The target is a Nudix hydrolase domain-containing protein from Clostridium.

Target sequence: MMNFTGCTLLIKDDFGNILVLKKKVKKGQKEIWSLLTQKIKGKESYEKCINKSVNKILKTIVFDLKQFNEYAIDSENNEGIKVYLGDLKGKFVLDKSYDEAKWINKNDLDGYEFDEIDKKIIVDYYNL

Starting binder sequence: DPNETPLARLLRLFKAWFKAQGFSPSMDPAEVLARLEEGLEQILEGFSPEEREELREDYPHIIEYYMEKAMIKRARAQQ

All structures and binding changes described here are a computational model's predictions, not experimental observations.

## Candidate 1: E4K/T5L

Predicted affinity for the E4K/T5L variant goes down. Both edits lie in the binder's opening loop, where Glu4 has no lasting target contact, while Thr5 hydrogen-bonds to target Glu47 and rests against it and Lys48. Leucine cannot form that bond, which may contribute, but the variant cannot be placed reliably on the target. The starting sequence remains the working design.

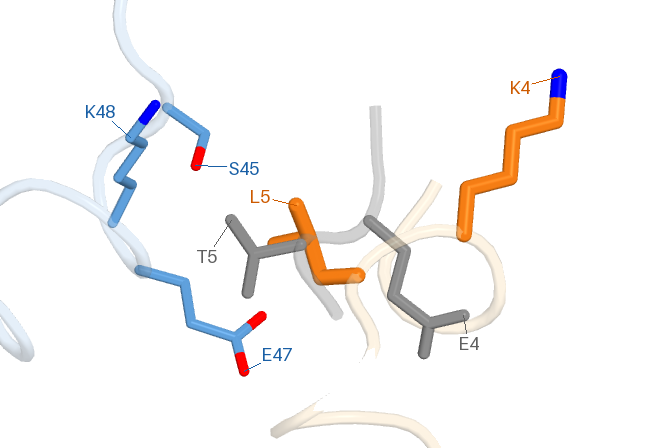
E4K/T5L near target Ser45, Glu47 and Lys48, with old side chains in gray, new ones in orange and target residues in blue. Here and below, any dashes link polar atoms that lie close in one sampled model; the discussion ignores those that don't recur across predictions.

## Candidate 2: K15A/Y65F

The K15A/Y65F variant is modelled to bind the target less well. Binder Lys15, in helix 1, forms a salt bridge with target Asp64. Binder Tyr65, in helix 3, lies against target Phe63, Asp87 and Lys89 and hydrogen-bonds to Asp87. The edits remove a charge and a hydroxyl together, and with the resulting pose uncertain, their costs cannot be separated. Neither is kept.

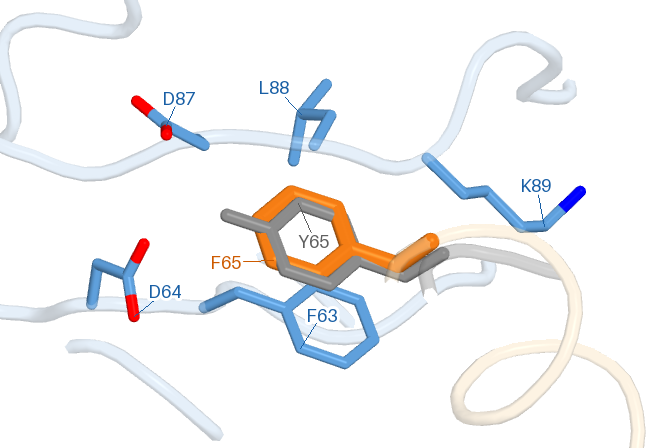
Y65F among target Phe63, Asp64, Asp87 and Lys89.

## Candidate 3: L7Q/F18Y

If L7Q/F18Y is made in this binder, predicted binding rises sharply. In helix 1, Leu7 touches target Asn51 and Ile61, whereas Gln7 uses its amide to hydrogen-bond to Asn51. Binder position 18 has no persistent contact with either side chain.

Elsewhere, binder Glu64, Lys69 and Ile72 gain contacts with target Gly90, Lys89 and Phe15, respectively, and binder Thr5 leaves target Lys48. Better seating of helix 3 may explain the gain, though neither edit can claim it alone. Both enter the working design.

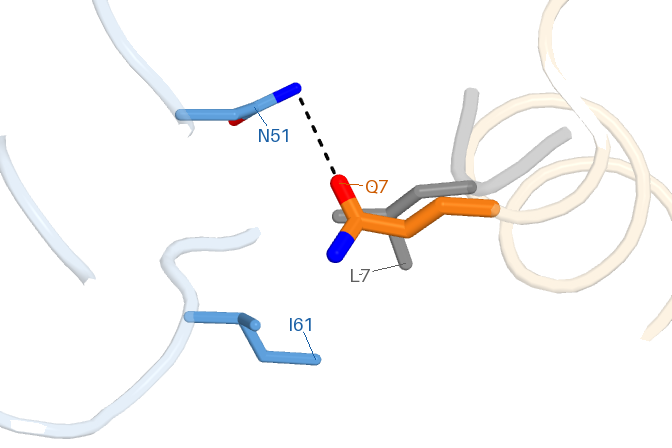
L7Q beside target Asn51 and Ile61.

## Candidate 4: L11T/E68Q

Introducing L11T/E68Q is expected to lower binding greatly. Binder Leu11, in helix 1, meets target Phe63, and binder Glu68, in helix 3, lies along target Lys89. No dependable pose emerges for the variant. The shorter, more polar threonine plausibly covers an aromatic ring poorly, although neutralizing Glu68 may also matter. The edits are dropped.

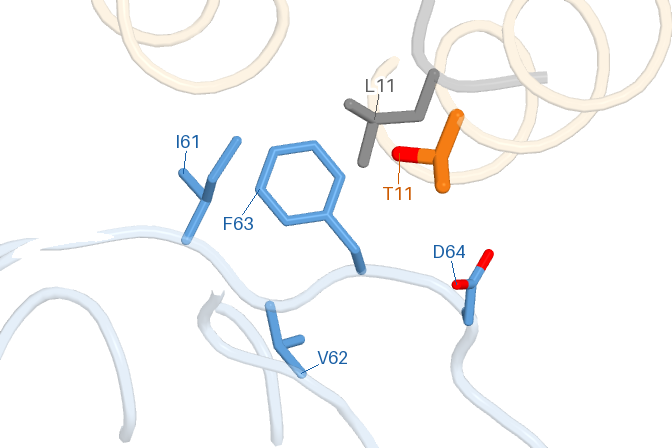
L11T facing target Ile61, Val62, Phe63 and Asp64.

## Candidate 5: K15H/K69Y

Predicted affinity for the K15H/K69Y variant falls steeply. Binder Lys15 pairs with target Asp64, while binder Lys69, in helix 3, touches target Lys89 despite their like charges. Histidine, shorter and mostly neutral, probably cannot sustain the salt bridge, and any repulsion relieved by tyrosine appears not to compensate. The variant's placement is uncertain, and the working design stands.

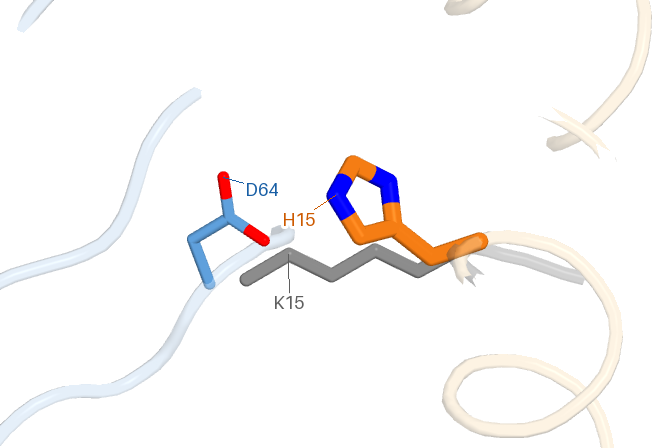
K15H opposite target Asp64, with the variant laid onto the earlier design's pose.

## Candidate 6: D58M

The D58M variant is computed to bind the target better. This helix 3 position touches target Ile61 both before and after the edit. Aspartate sets a charge beside a hydrocarbon side chain, whereas methionine offers a flexible, nonpolar surface. The gain belongs to this single edit and most likely reflects that better chemical match. Met58 joins the working design.

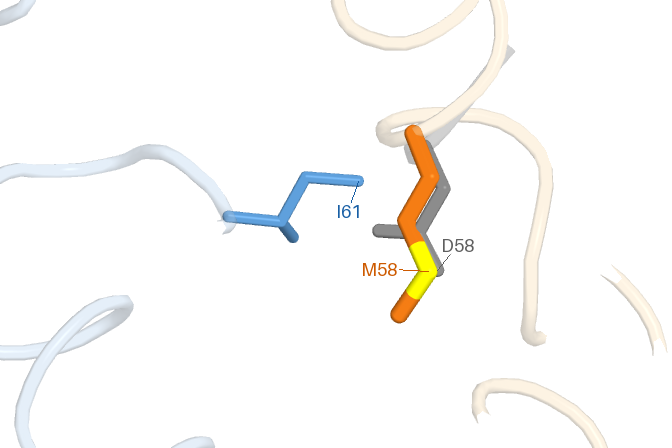
D58M next to target Ile61.

## Candidate 7: Y65R/E68G

If Y65R/E68G is made, modelled binding drops markedly. Binder Tyr65 spans target Phe63, Asp87 and Lys89, and binder Glu68 also meets Lys89. Arginine replaces the ring with a positive charge near that lysine, while glycine removes a side chain and tends to loosen helices. Either could be responsible, as the new arrangement is unresolved. Both are set aside.

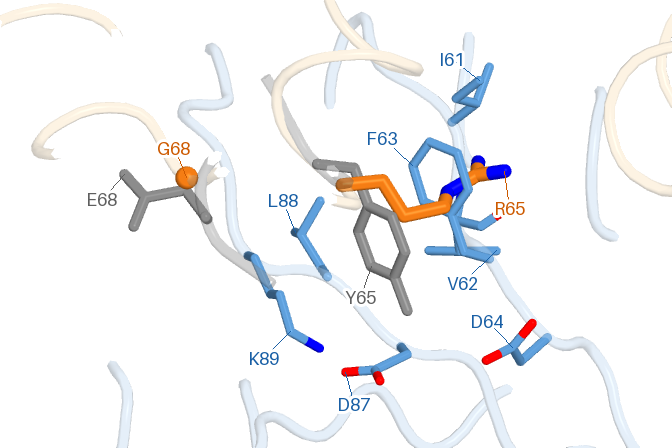
Y65R/E68G superimposed on the earlier design's pose, near target Phe63, Asp87 and Lys89.

## Candidate 8: Q7L/E41P

Introducing Q7L/E41P is predicted to raise binding. In the working design, Gln7 now rests against target Asn51 without a hydrogen bond. Leucine keeps that contact and regains target Ile61, a suitable nonpolar partner. Binder position 41, in helix 2, has no stable target contact before or after, so the contacts reveal no role for proline. The result also cautions against crediting glutamine for the gain in candidate 3. Both edits are carried forward.

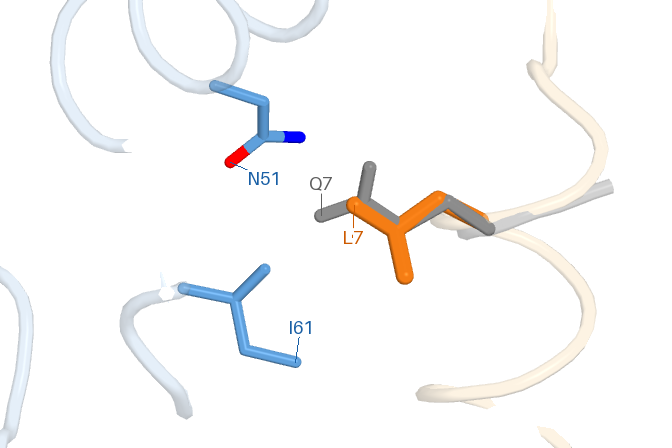
Q7L with target Asn51 and Ile61.

## Candidate 9: H61D

Predicted affinity for the H61D variant goes down by a wide margin. Binder His61, in helix 3, hydrogen-bonds to target Thr60 and the backbone of Lys59, and nestles against Thr60 and Ile61. Aspartate abandons these for a salt bridge with target Lys89.

Binder Lys69 also gains salt bridges, to target Asp14 and Asp87, but binder Glu64 loses target Gly90 and Lys91, and binder Tyr65 loses target Lys89. The new charge pairs appear to be a poor exchange for fitted hydrogen bonds and packing. His61 stays.

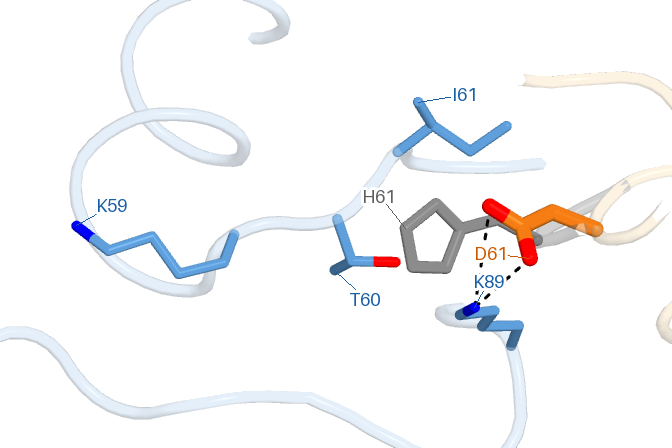
H61D with target Lys59, Thr60, Ile61 and Lys89.

## Candidate 10: H61S/E64H

The H61S/E64H variant is modelled to bind far worse. Binder Ser61 still touches target Ile61 but lacks histidine's hydrogen bonds. One helical turn along, binder Glu64 lies against target Gly90 and hydrogen-bonds to the Lys91 backbone, whereas His64 only grazes target Lys89 and Gly90. Binder Lys69 also parts from target Lys89. Helix 3 seems to lose its polar anchors on both target loops, and neither edit is retained.

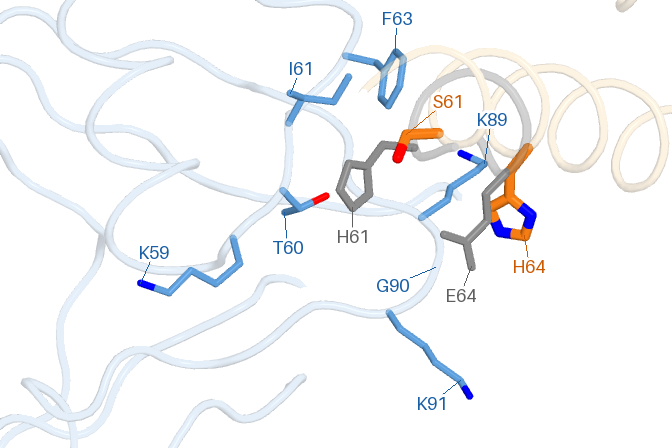
H61S/E64H with target Lys59 to Ile61, Phe63, and Lys89 to Lys91.

## Candidate 11: M58N/K69L

If M58N/K69L is made, computed binding declines sharply. Binder position 58 still meets target Ile61, and position 69 still meets target Lys89, so the contacts alone do not explain the loss. A polar asparagine beside isoleucine may undo the benefit of methionine, but a cost from replacing Lys69 cannot be excluded. The working design is unchanged.

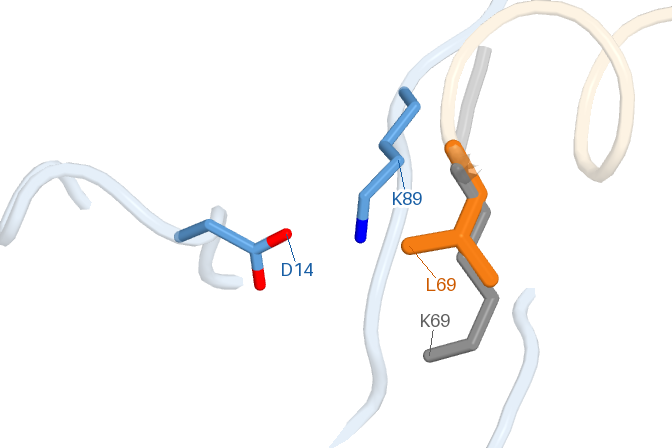
K69L near target Asp14 and Lys89.

## Candidate 12: E68V/R76I

Introducing E68V/R76I is expected to strengthen binding. In helix 3, Val68 preserves glutamate's contact with target Lys89, perhaps using the hydrocarbon stem of the lysine. Binder Arg76 hydrogen-bonds to the backbone of target Asp14, whereas Ile76 has no regular partner.

Binder Tyr65 also loses its hydrogen bond to target Asp87, and binder Ile72 its contact with target Lys89. However, the charge of binder Lys69 no longer crowds that of Lys89. This relief may outweigh the losses, though the individual edits are not isolated. Both pass into the working design.

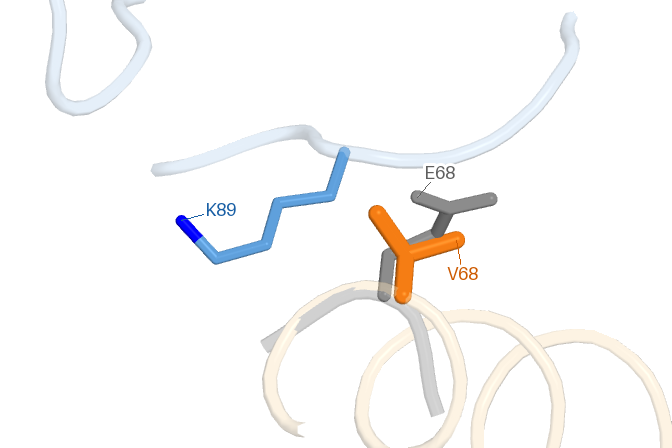
E68V alongside target Lys89.

## Candidate 13: L7F/Y65D

Predicted affinity for the L7F/Y65D variant falls greatly. Binder Leu7 fits against target Asn51 and Ile61, where phenylalanine may be too bulky. At binder position 65, aspartate removes the ring covering target Phe63 and would bring a negative charge near target Asp87. These are inferences from the earlier structure, since the variant has no trustworthy pose. It is discarded.

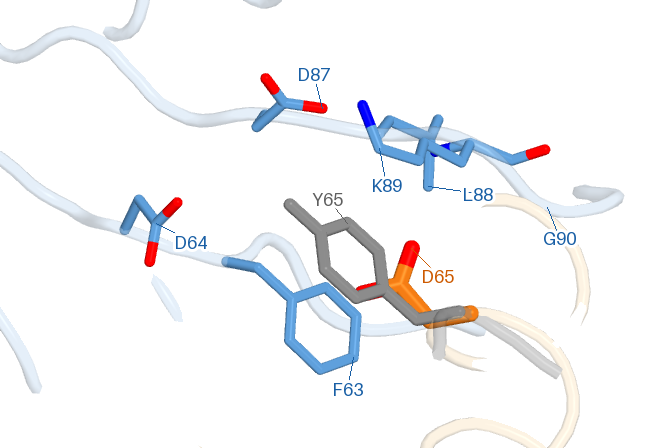
Y65D overlaid on the earlier design's pose, among target Phe63, Asp64, Asp87 and Lys89.

## Candidate 14: L7G/Y66Q

The L7G/Y66Q variant is computed to bind much more weakly. Glycine deletes the binder side chain that reaches target Asn51 and Ile61. In helix 3, glutamine substitutes a polar amide for the Tyr66 ring that adjoins target Phe63. The model does not settle on a placement, but lost nonpolar contact from both helices is a reasonable explanation. Neither edit is adopted.

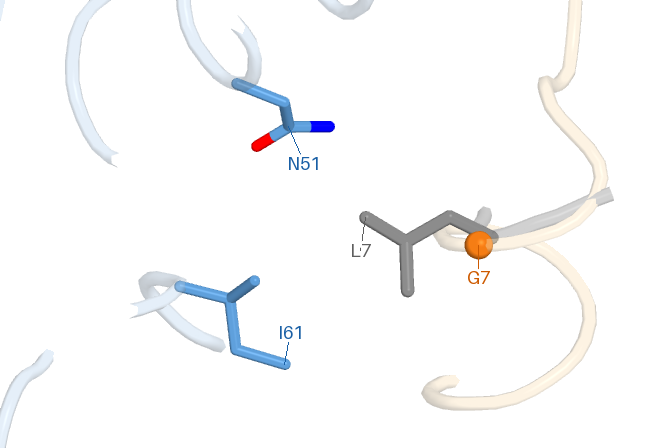
L7G near target Asn51 and Ile61, with the variant set onto the earlier design's pose.

## Candidate 15: L11V/K15H

If L11V/K15H is made, predicted binding drops steeply. Valine is nonpolar but shorter than binder Leu11 and may fall short of target Phe63, while histidine probably forfeits the salt bridge to target Asp64. The bound geometry is uncertain. The loss echoes candidates 4 and 5, although neither helix 1 position has been varied alone. The working design keeps Leu11 and Lys15.

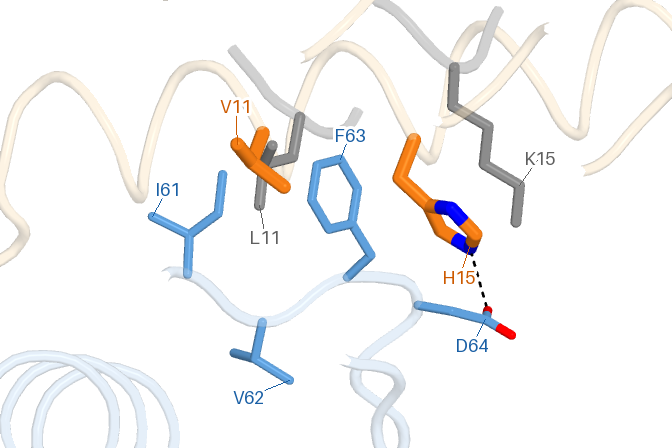
L11V/K15H across from target Ile61, Val62, Phe63 and Asp64.

## Candidate 16: Y65K/Y66V

Introducing Y65K/Y66V is predicted to lower binding substantially. Both binder tyrosines contact target Phe63, and Tyr65 also reaches target Asp87 and Lys89. A slender lysine and a small valine probably cannot replace such broad aromatic surfaces, even if the lysine could pair with Asp87. The variant cannot be positioned with confidence and is not kept.

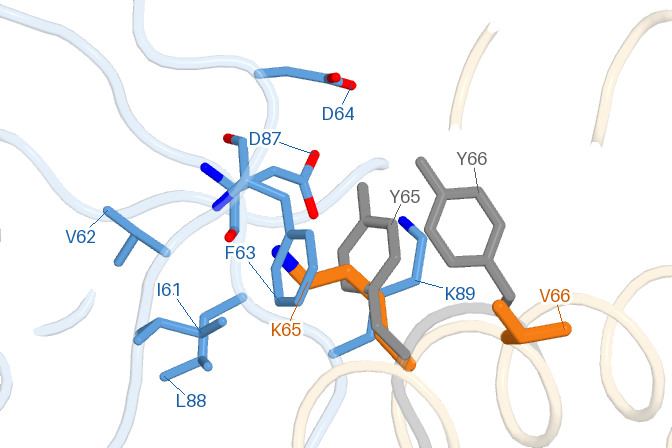
Y65K/Y66V laid onto the earlier design's pose, with target Ile61 to Asp64 and Asp87 to Lys89.

## Candidate 17: E64L/V68Y

Predicted affinity for the E64L/V68Y variant is far lower. A leucine side chain cannot reproduce the hydrogen bond from binder Glu64 to the backbone of target Lys91, and tyrosine may crowd the place where binder Val68 meets target Lys89. Without a reliable pose, both explanations remain tentative. The edits are left out.

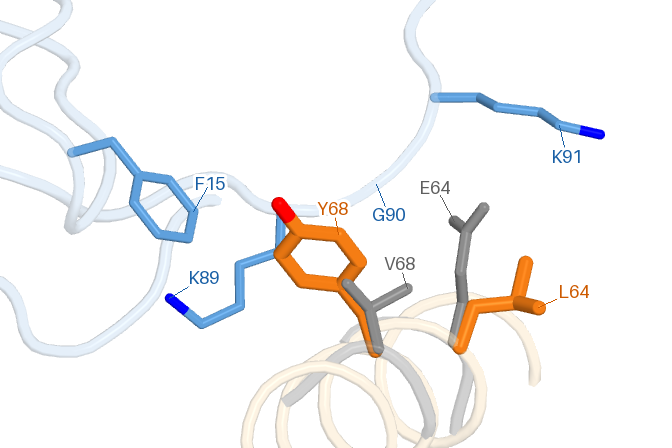
E64L/V68Y superimposed on the earlier design's pose, near target Phe15, Lys89, Gly90 and Lys91.

## The resulting design

The best design overall is candidate 12, which has a confidently modelled interface and is predicted to bind far better than the start. It differs from the start by F18Y/E41P/D58M/E68V/R76I, position 7 having returned to leucine.

Final binder sequence: DPNETPLARLLRLFKAWYKAQGFSPSMDPAEVLARLEEGLPQILEGFSPEEREELREMYPHIIEYYMVKAMIKRAIAQQ

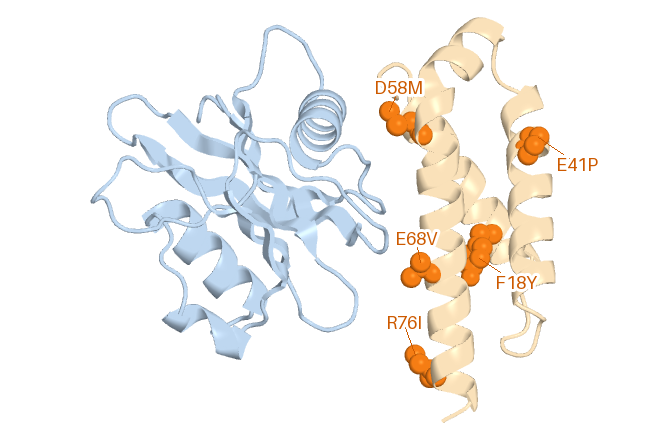
The whole final complex, with the target in pale blue, the binder in pale orange and side chains that differ from the start as orange spheres.

## What the target asks of a binder

The predictions favor nonpolar cover for target Ile61 and Phe63. Binder Leu7 and Met58 serve the isoleucine, with methionine plainly preferred to aspartate. Binder Leu11, Ile62, Tyr65 and Tyr66 gather around the phenylalanine. At position 65 the ring seems to matter more than the hydrogen bond, which the best design lacks.

Around this core, the predictions favor specific polar partners: binder His61 for target Thr60 and the Lys59 backbone, binder Glu64 for the target Lys91 backbone, and binder Lys15 for target Asp64. Of these, only His61 is tested by a single edit. Binder Val68 and Lys69 flank target Lys89, binder Ile72 meets target Phe15, and binder Thr5 meets target Lys48. The binder's Tyr18, Pro41 and Ile76 accompany predicted gains but have no demonstrated interface role.

The predictions disfavor smaller or charged side chains around target Phe63, polar ones at binder position 58, and the surrender of hydrogen bonds from binder His61 and Glu64, even in return for additional salt bridges.